# Side-chain recognition between a minibinder and an HPF/RaiA protein

Target, an HPF/RaiA family ribosome-associated protein from Solimonas: MLQPLQMTFRNLEPSPALETRIRKFAERIDRFYGAIVGCRVVVDRQNGGASPQGLYRASVDLRLPGASIASTRSRGGQHAHEDPYVAVRNAFDAITRLLESHARRQRRPASRRIAAA

Starting minibinder, 68 residues: SQEERDLARAAEVARDRLGFKRPRVEMIGDNEVKVTNLDDLTQKFVVILDHKGDPDTINAIIAPYRPQ

Co-folded model of the target and the binder:
């Protein structure tokens, strides 16, 4: 990546193990796609009401040449996880699907005819 | 319907990530939504949504709209 990976932890103490897992995910996507300008990961712990240990959400934002891939929270979302590793994996799985779709569009754009007109 | 959900999700992306106070949303493909800032009609983007992701998080590709 052209810029260093950025990690932000809200309402939790970061652990070396979790940071290492995030770096491994980011390195994997960087190897596959090669054009990533920047990557920002946010891990957020919130009170889950009935869950005394709290719940975790993760988001991954990518900057690409001419585009971005971003995460937006739906209003009042109910799908947070008691395990921060699962939250991180799910966030990267979603970003990977979109990154692959983007790369496919870039490799084989719709045919463009040279106009005879 | 999925189309109504995609339009609503794209509007949320536009408000959250593009700062549009009044986004206009139009389907232009199966998971592709054209988003226009009604406060500045020169600002147009395409938002491409992930249909397989967690419903509580909207993951999307955001790029400038290029007319065909």
């Amino acid at each position: 990546m052209l810029q260093p990976l950025q990690m932000t932890f809200r309402n939790l103490e970061p652990s070396p193990a979790l940071e290492t897992r995030i770096r491994k995910f980011a390195e994997r996507i960087d190897r596959f796609y090669g054009a990533i300008v920047g990557c920002r990961v946010v891990v957020d712990r919130q009170n889950g009401g009935a869950s005394p240990q709290g719940l975790y959400r993760a988001s991954v934002d990518l900057r690409l040449p001419g585009a971005s891939i971003a995460s937006t929270r739906s209003r009042g979302g109910q799908h947070a996880h008691e395990d921060p590793y699962v939250a991180v994996r799910n966030a990267f799985d979603a970003i990977t699907r979109l990154l692959e779709s983007h790369a496919r569009r870039q490799r084989r754009p719709a045919s463009r005819r040279i106009a005879a007109a | 319907s999925q189309e109504e959900r995609d339009l609503a999700r794209a509007a949320e992306v536009a408000r959250d990530r593009l700062g549009f106070k009044r986004p206009r949303v139009e389907m232009i493909g199966d998971n592709e939504v054209k988003v226009t800032n009604l406060d500045d009609l020169t600002q147009k983007f395409v938002v491409i949504l992930d249909h397989k992701g967690d419903p509580d998080t909207i993951n999307a590709i955001i790029a400038p709209y290029r007319p065909q």

The site on the target comprises a strand (A67 to R73) with nearby D61, the following loop (S74 to H81), and a helical face (N90 to R105). The binder's fourth strand pairs with the target strand, while the loop leading into it reaches the target's loop and helix.

All structures and binding effects described here come from computation, not experiment. Each variant is built on and compared with the working design, the best one up to that point.

## 1. I58L

I58L, in the binder's fourth strand, yields a far looser predicted binder. I58 forms a backbone hydrogen bond with target T72 and rests against T72 and S74. With leucine, the complex cannot be modelled reliably. Isoleucine branches at the β-carbon, which favors an extended strand, and moving that branch outward may disturb both the strand and its fit.

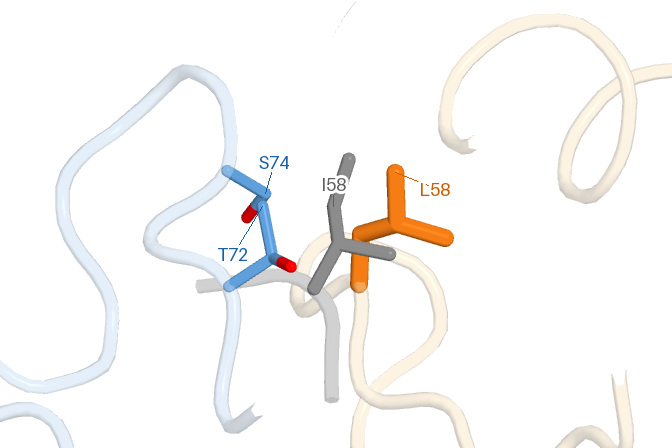
Binder I58L beside target T72 and S74, with the old side chain gray, the new one orange and target residues blue. In every panel, a dashed line is a polar contact in that particular model; the text counts only contacts that most of the models share.

## 2. D54E

As a result of D54E, in the binder's loop, predicted affinity is gained. D54 touches and hydrogen-bonds to target H79. Glutamate still lies against H79, but its hydrogen bonds go to target H81 and N90. The extra methylene probably lets the carboxylate bridge the target's loop and helix. E54 enters the working design.

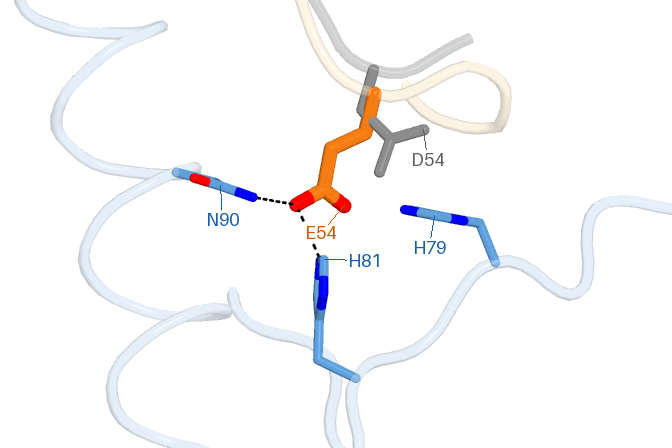
Binder D54E with target H79, H81 and N90.

## 3. E54G

Variant E54G has much lower predicted affinity than the working design. Glycine removes the side chain that reaches target H79, H81 and N90, and no dependable binding mode emerges. Added flexibility in the loop may compound the loss.

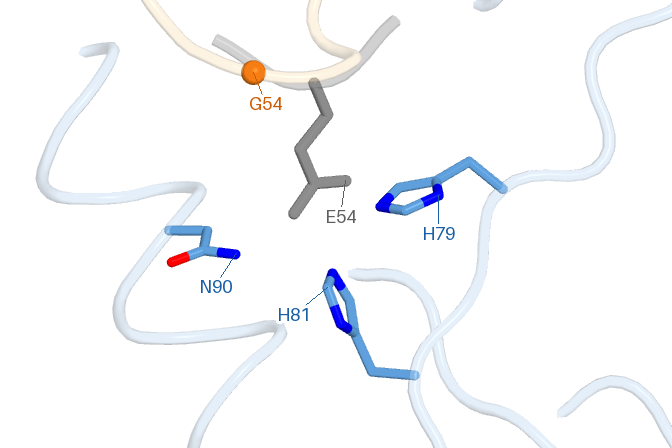
Binder E54G laid onto the earlier design's pose, with target H79, H81 and N90.

## 4. D56E

The complex bearing D56E is likely far looser than that of the working design. Binder loop residue D56 pairs its backbone with target S74, touches G77 and H79, and hydrogen-bonds to the backbone of Q78 and H79. The variant's placement is uncertain. Glutamate keeps the charge but plausibly overshoots those backbone groups.

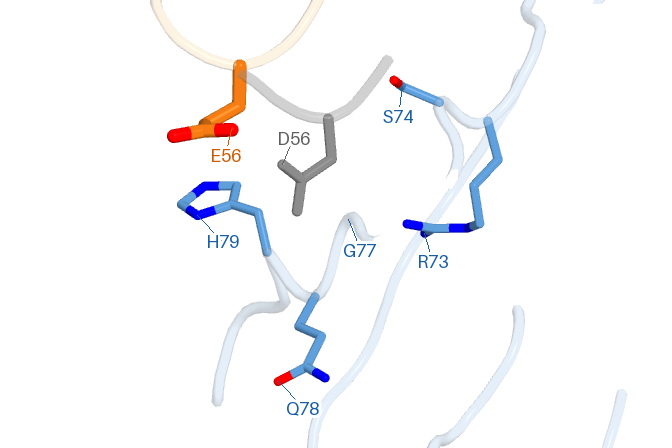
Binder D56E laid onto the earlier design's pose, with target R73, S74 and G77 to H79.

## 5. D50F

D50F is predicted to make a much weaker binder. D50, in the binder's loop, forms a salt bridge with target R97 and sits against L98. Phenylalanine might suit a neighboring leucine, but it cannot supply the charge pair, and the model finds no convincing complex.

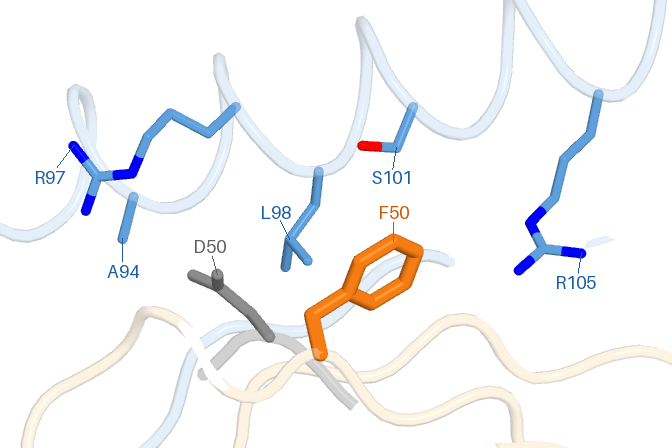
Binder D50F near target A94, R97, L98, S101 and R105.

## 6. D50T

With D50T, much of the predicted affinity is lost, and the binding geometry is unresolved. Threonine is small and polar but neutral, which suggests that a hydroxyl cannot stand in for the carboxylate facing target R97.

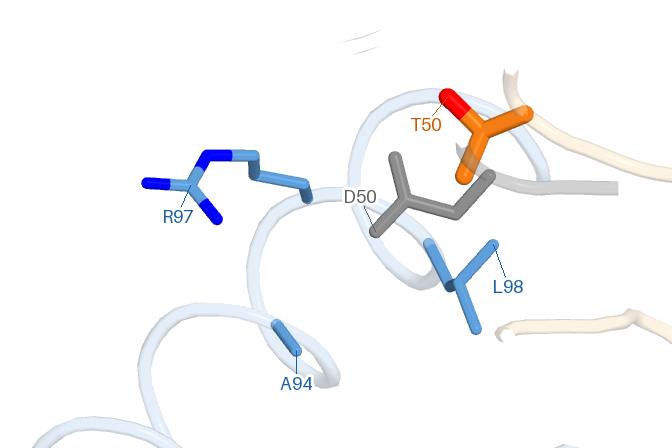
Binder D50T near target A94, R97 and L98.

## 7. D56S

Variant D56S falls far below the working design in computed affinity, with no trustworthy placement on the target. Serine probably lacks the reach and charge to hold the backbone of target Q78 and H79. Together with D56E, this suggests that both aspartate's length and its carboxylate matter.

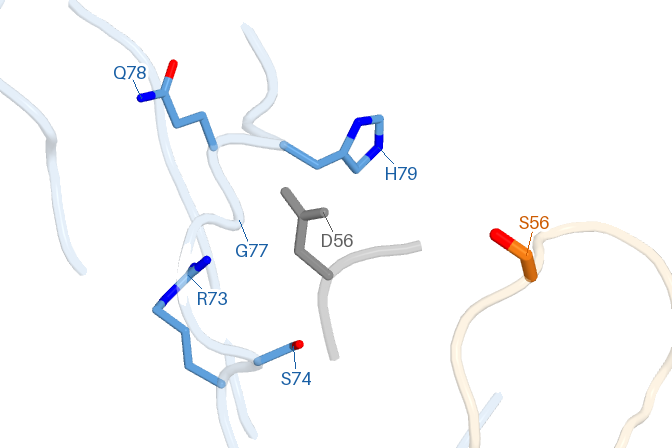
Binder D56S laid onto the earlier design's pose, with target R73, S74 and G77 to H79.

## 8. A60T

The complex bearing A60T is expected to be much looser. A60, in the binder's fourth strand, engages target A70 through backbone hydrogen bonding. Threonine usually suits strands, yet here the model settles on no clear arrangement. The contacts do not explain why, although a hydroxyl or a branch close to the backbone may fit poorly.

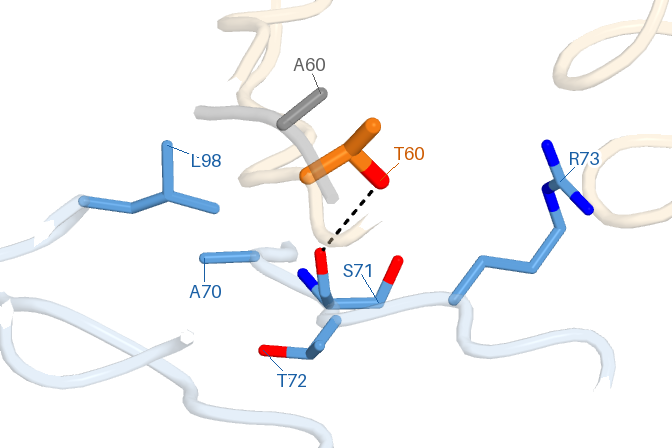
Binder A60T near target A70 to R73 and L98.

## 9. E54A

E54A yields a far looser binder in the prediction. Alanine keeps no steady contact with the target, giving up H79, H81 and N90, and binder D56 also loses its hydrogen bond to the H79 backbone. Since alanine fares poorly without glycine's flexibility, the missing glutamate is the likely cause in both variants.

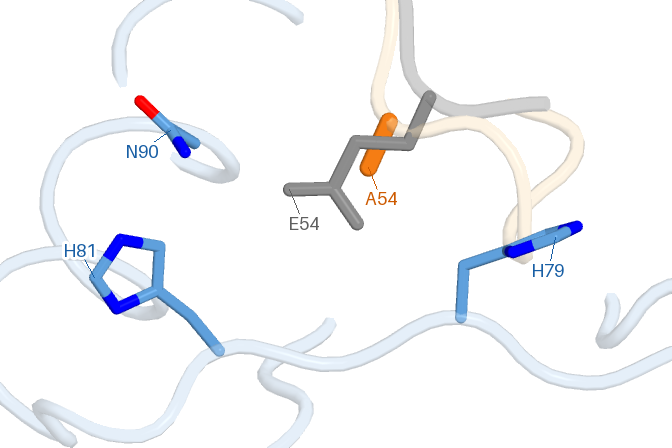
Binder E54A with target H79, H81 and N90.

## 10. D50L

As a result of D50L, modelled affinity drops steeply, and the complex is poorly defined. Leucine resembles aspartate in shape and could meet target L98, but it offers R97 no charge. Aromatic, polar and aliphatic replacements all fare alike, pointing to the salt bridge as the feature that matters.

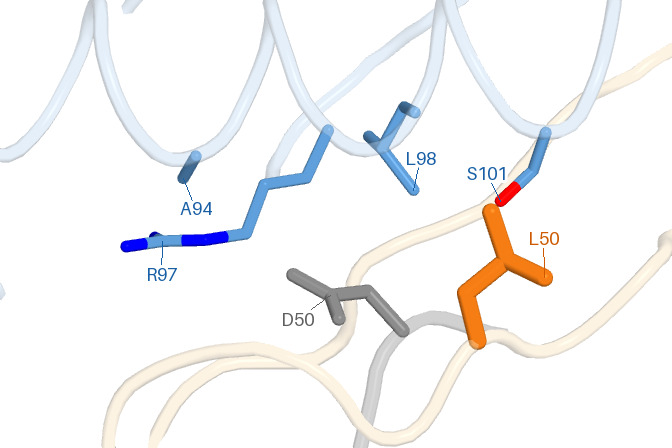
Binder D50L near target A94, R97, L98 and S101.

## 11. D16N

Variant D16N has higher predicted affinity than the working design. D16, in the binder's first helix, touches and hydrogen-bonds to target T72. Asparagine keeps the touch but loses the bond, so the contacts do not account for the gain. A neutral amide may simply cost less to withdraw from water. N16 is carried forward.

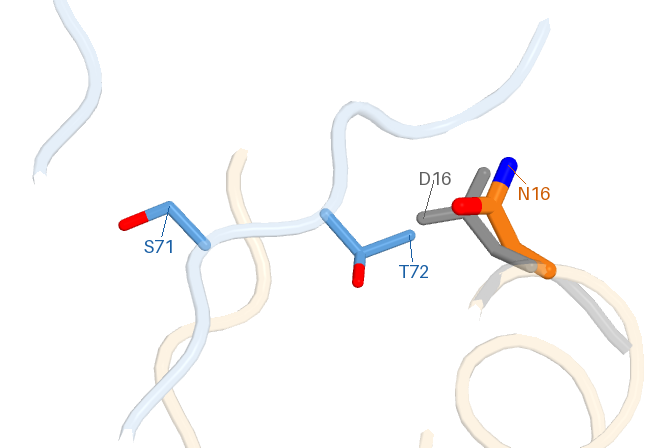
Binder D16N beside target S71 and T72.

## 12. R17H

The complex bearing R17H is likely looser. R17, also in the binder's first helix, forms a salt bridge with target D61, lies against A70 and hydrogen-bonds to the S71 backbone. Histidine keeps the A70 and S71 contacts and adds a hydrogen bond to T72. Being shorter and mostly neutral, it loses the salt bridge, which the new bond apparently cannot repay.

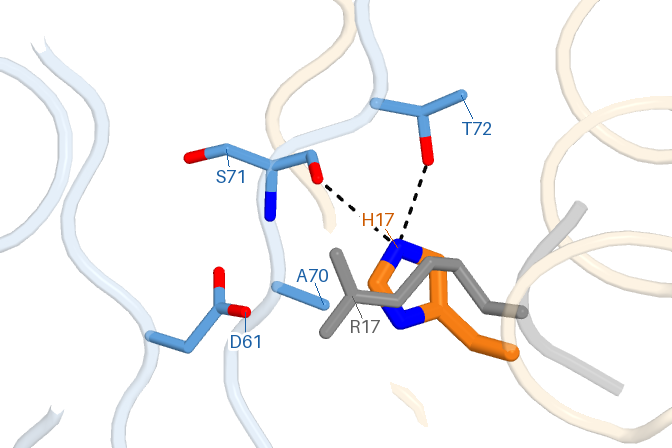
Binder R17H with target D61, A70, S71 and T72.

## 13. R66E

R66E yields a binder predicted to be about equivalent to the working design. Neither side chain at this loop position near the binder's C-terminus makes steady contact with the target, which probably explains why reversing the charge matters so little. R66 stays.

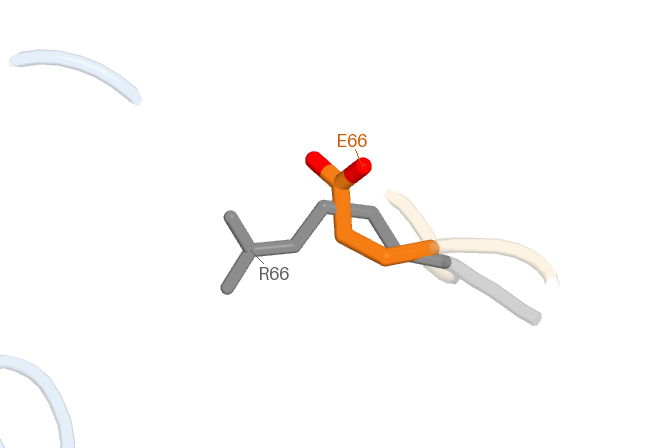
Binder R66E, with no target residue close enough to be drawn.

## 14. A60F

With A60F, predicted affinity is gained. Phenylalanine preserves the backbone pairing with target A70 and adds side-chain contact with it. Elsewhere, binder E12 gains a hydrogen bond to the backbone of target R75, and binder I62 meets target S68. Binder N16 loses contact with target T72, and binder R17 with target A70 and S71.

The ring seems to take over the covering of A70, in a favorable trade. Bulk alone is therefore unlikely to explain the A60T result. F60 joins the working design.

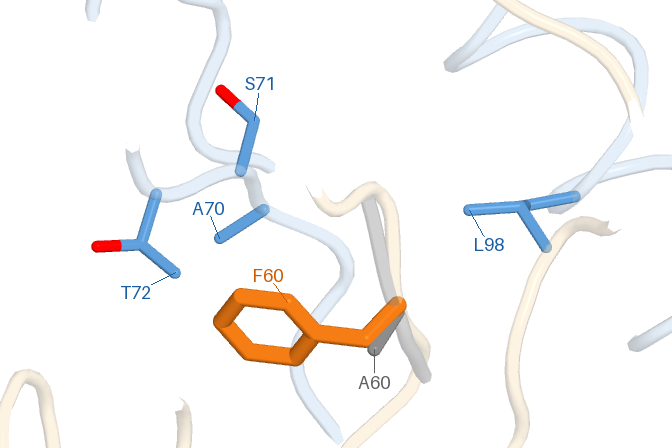
Binder A60F near target A70, S71, T72 and L98.

## 15. N59Y

Variant N59Y has far lower computed affinity than the working design. N59, in the binder's fourth strand, nestles between target S71 and A94. Tyrosine touches both and also reaches A91, so lost contact is not the explanation. The ring may crowd the space between the target's strand and helix.

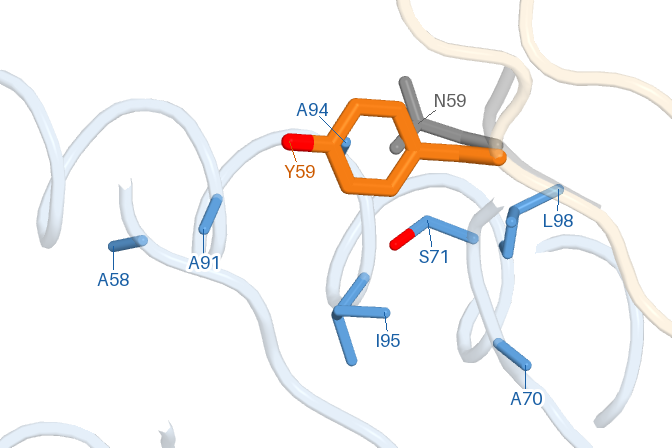
Binder N59Y among target A58, A70, S71, A91, A94, I95 and L98.

## 16. I58T

The complex bearing I58T is likely far looser, and the binder shifts on the target. T58 pairs its backbone with target R73 instead of T72 and leaves S74. Binder F60 now pairs with target S71, and binder N59 touches target T72 and bonds to the R73 backbone. Binder E12 loses its bond to target R75, and binder E54 loses target H81.

The strand appears to slip by one residue. Threonine retains β-branching and leucine retains hydrophobic bulk, so this position probably needs both.

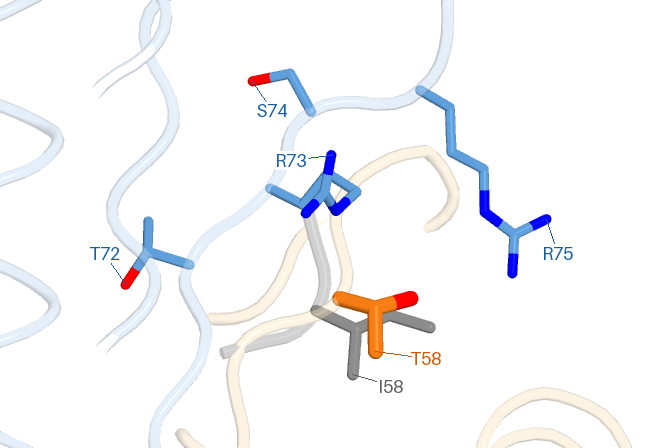
Binder I58T beside target T72 to R75.

## What this target wants from a binder

The best design combines D54E, D16N and A60F. It is predicted to bind far better than the starting design, through a confidently modelled interface.

Final sequence: SQEERDLARAAEVARNRLGFKRPRVEMIGDNEVKVTNLDDLTQKFVVILDHKGEPDTINFIIAPYRPQ

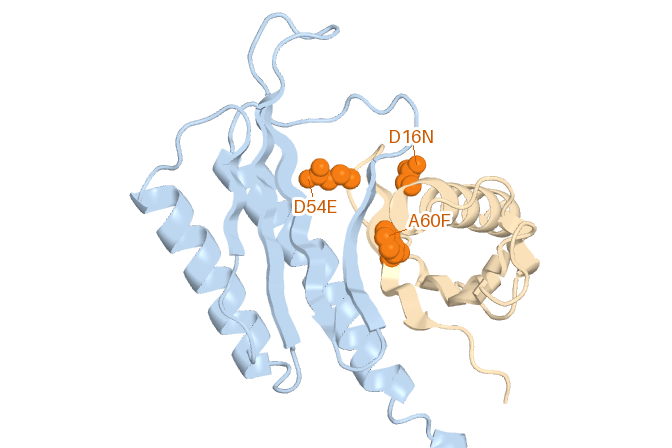
The final complex, with the target pale blue, the binder pale orange and side chains that differ from the start as orange spheres.

The predictions favor a binder strand held in register, with positions 58, 60 and 62 pairing with target T72, A70 and S68. They prefer isoleucine at binder position 58, an aromatic ring at 60, and compact asparagine over tyrosine at 59. Binder I61, never varied, supplies hydrophobic contact with target I69, L98 and H102.

In the binder's loop, they favor carboxylates of particular lengths: aspartate at 50 for target R97, glutamate at 54 for target H81 and N90, and aspartate at 56 for the backbone of target Q78 and H79. In the binder's first helix, they favor neutral asparagine at 16 and arginine at 17, opposite target D61. Binder E32, also unvaried, forms a salt bridge with target R105.

The changes to avoid, by these predictions, are removing the loop's carboxylates or the salt bridge at 17, lengthening residue 56, crowding position 59, and placing leucine at 58 or threonine at 58 or 60. Chemical similarity is a poor guide on its own: the same aspartate-to-glutamate substitution raises predicted affinity at binder position 54 and sharply lowers it at 56.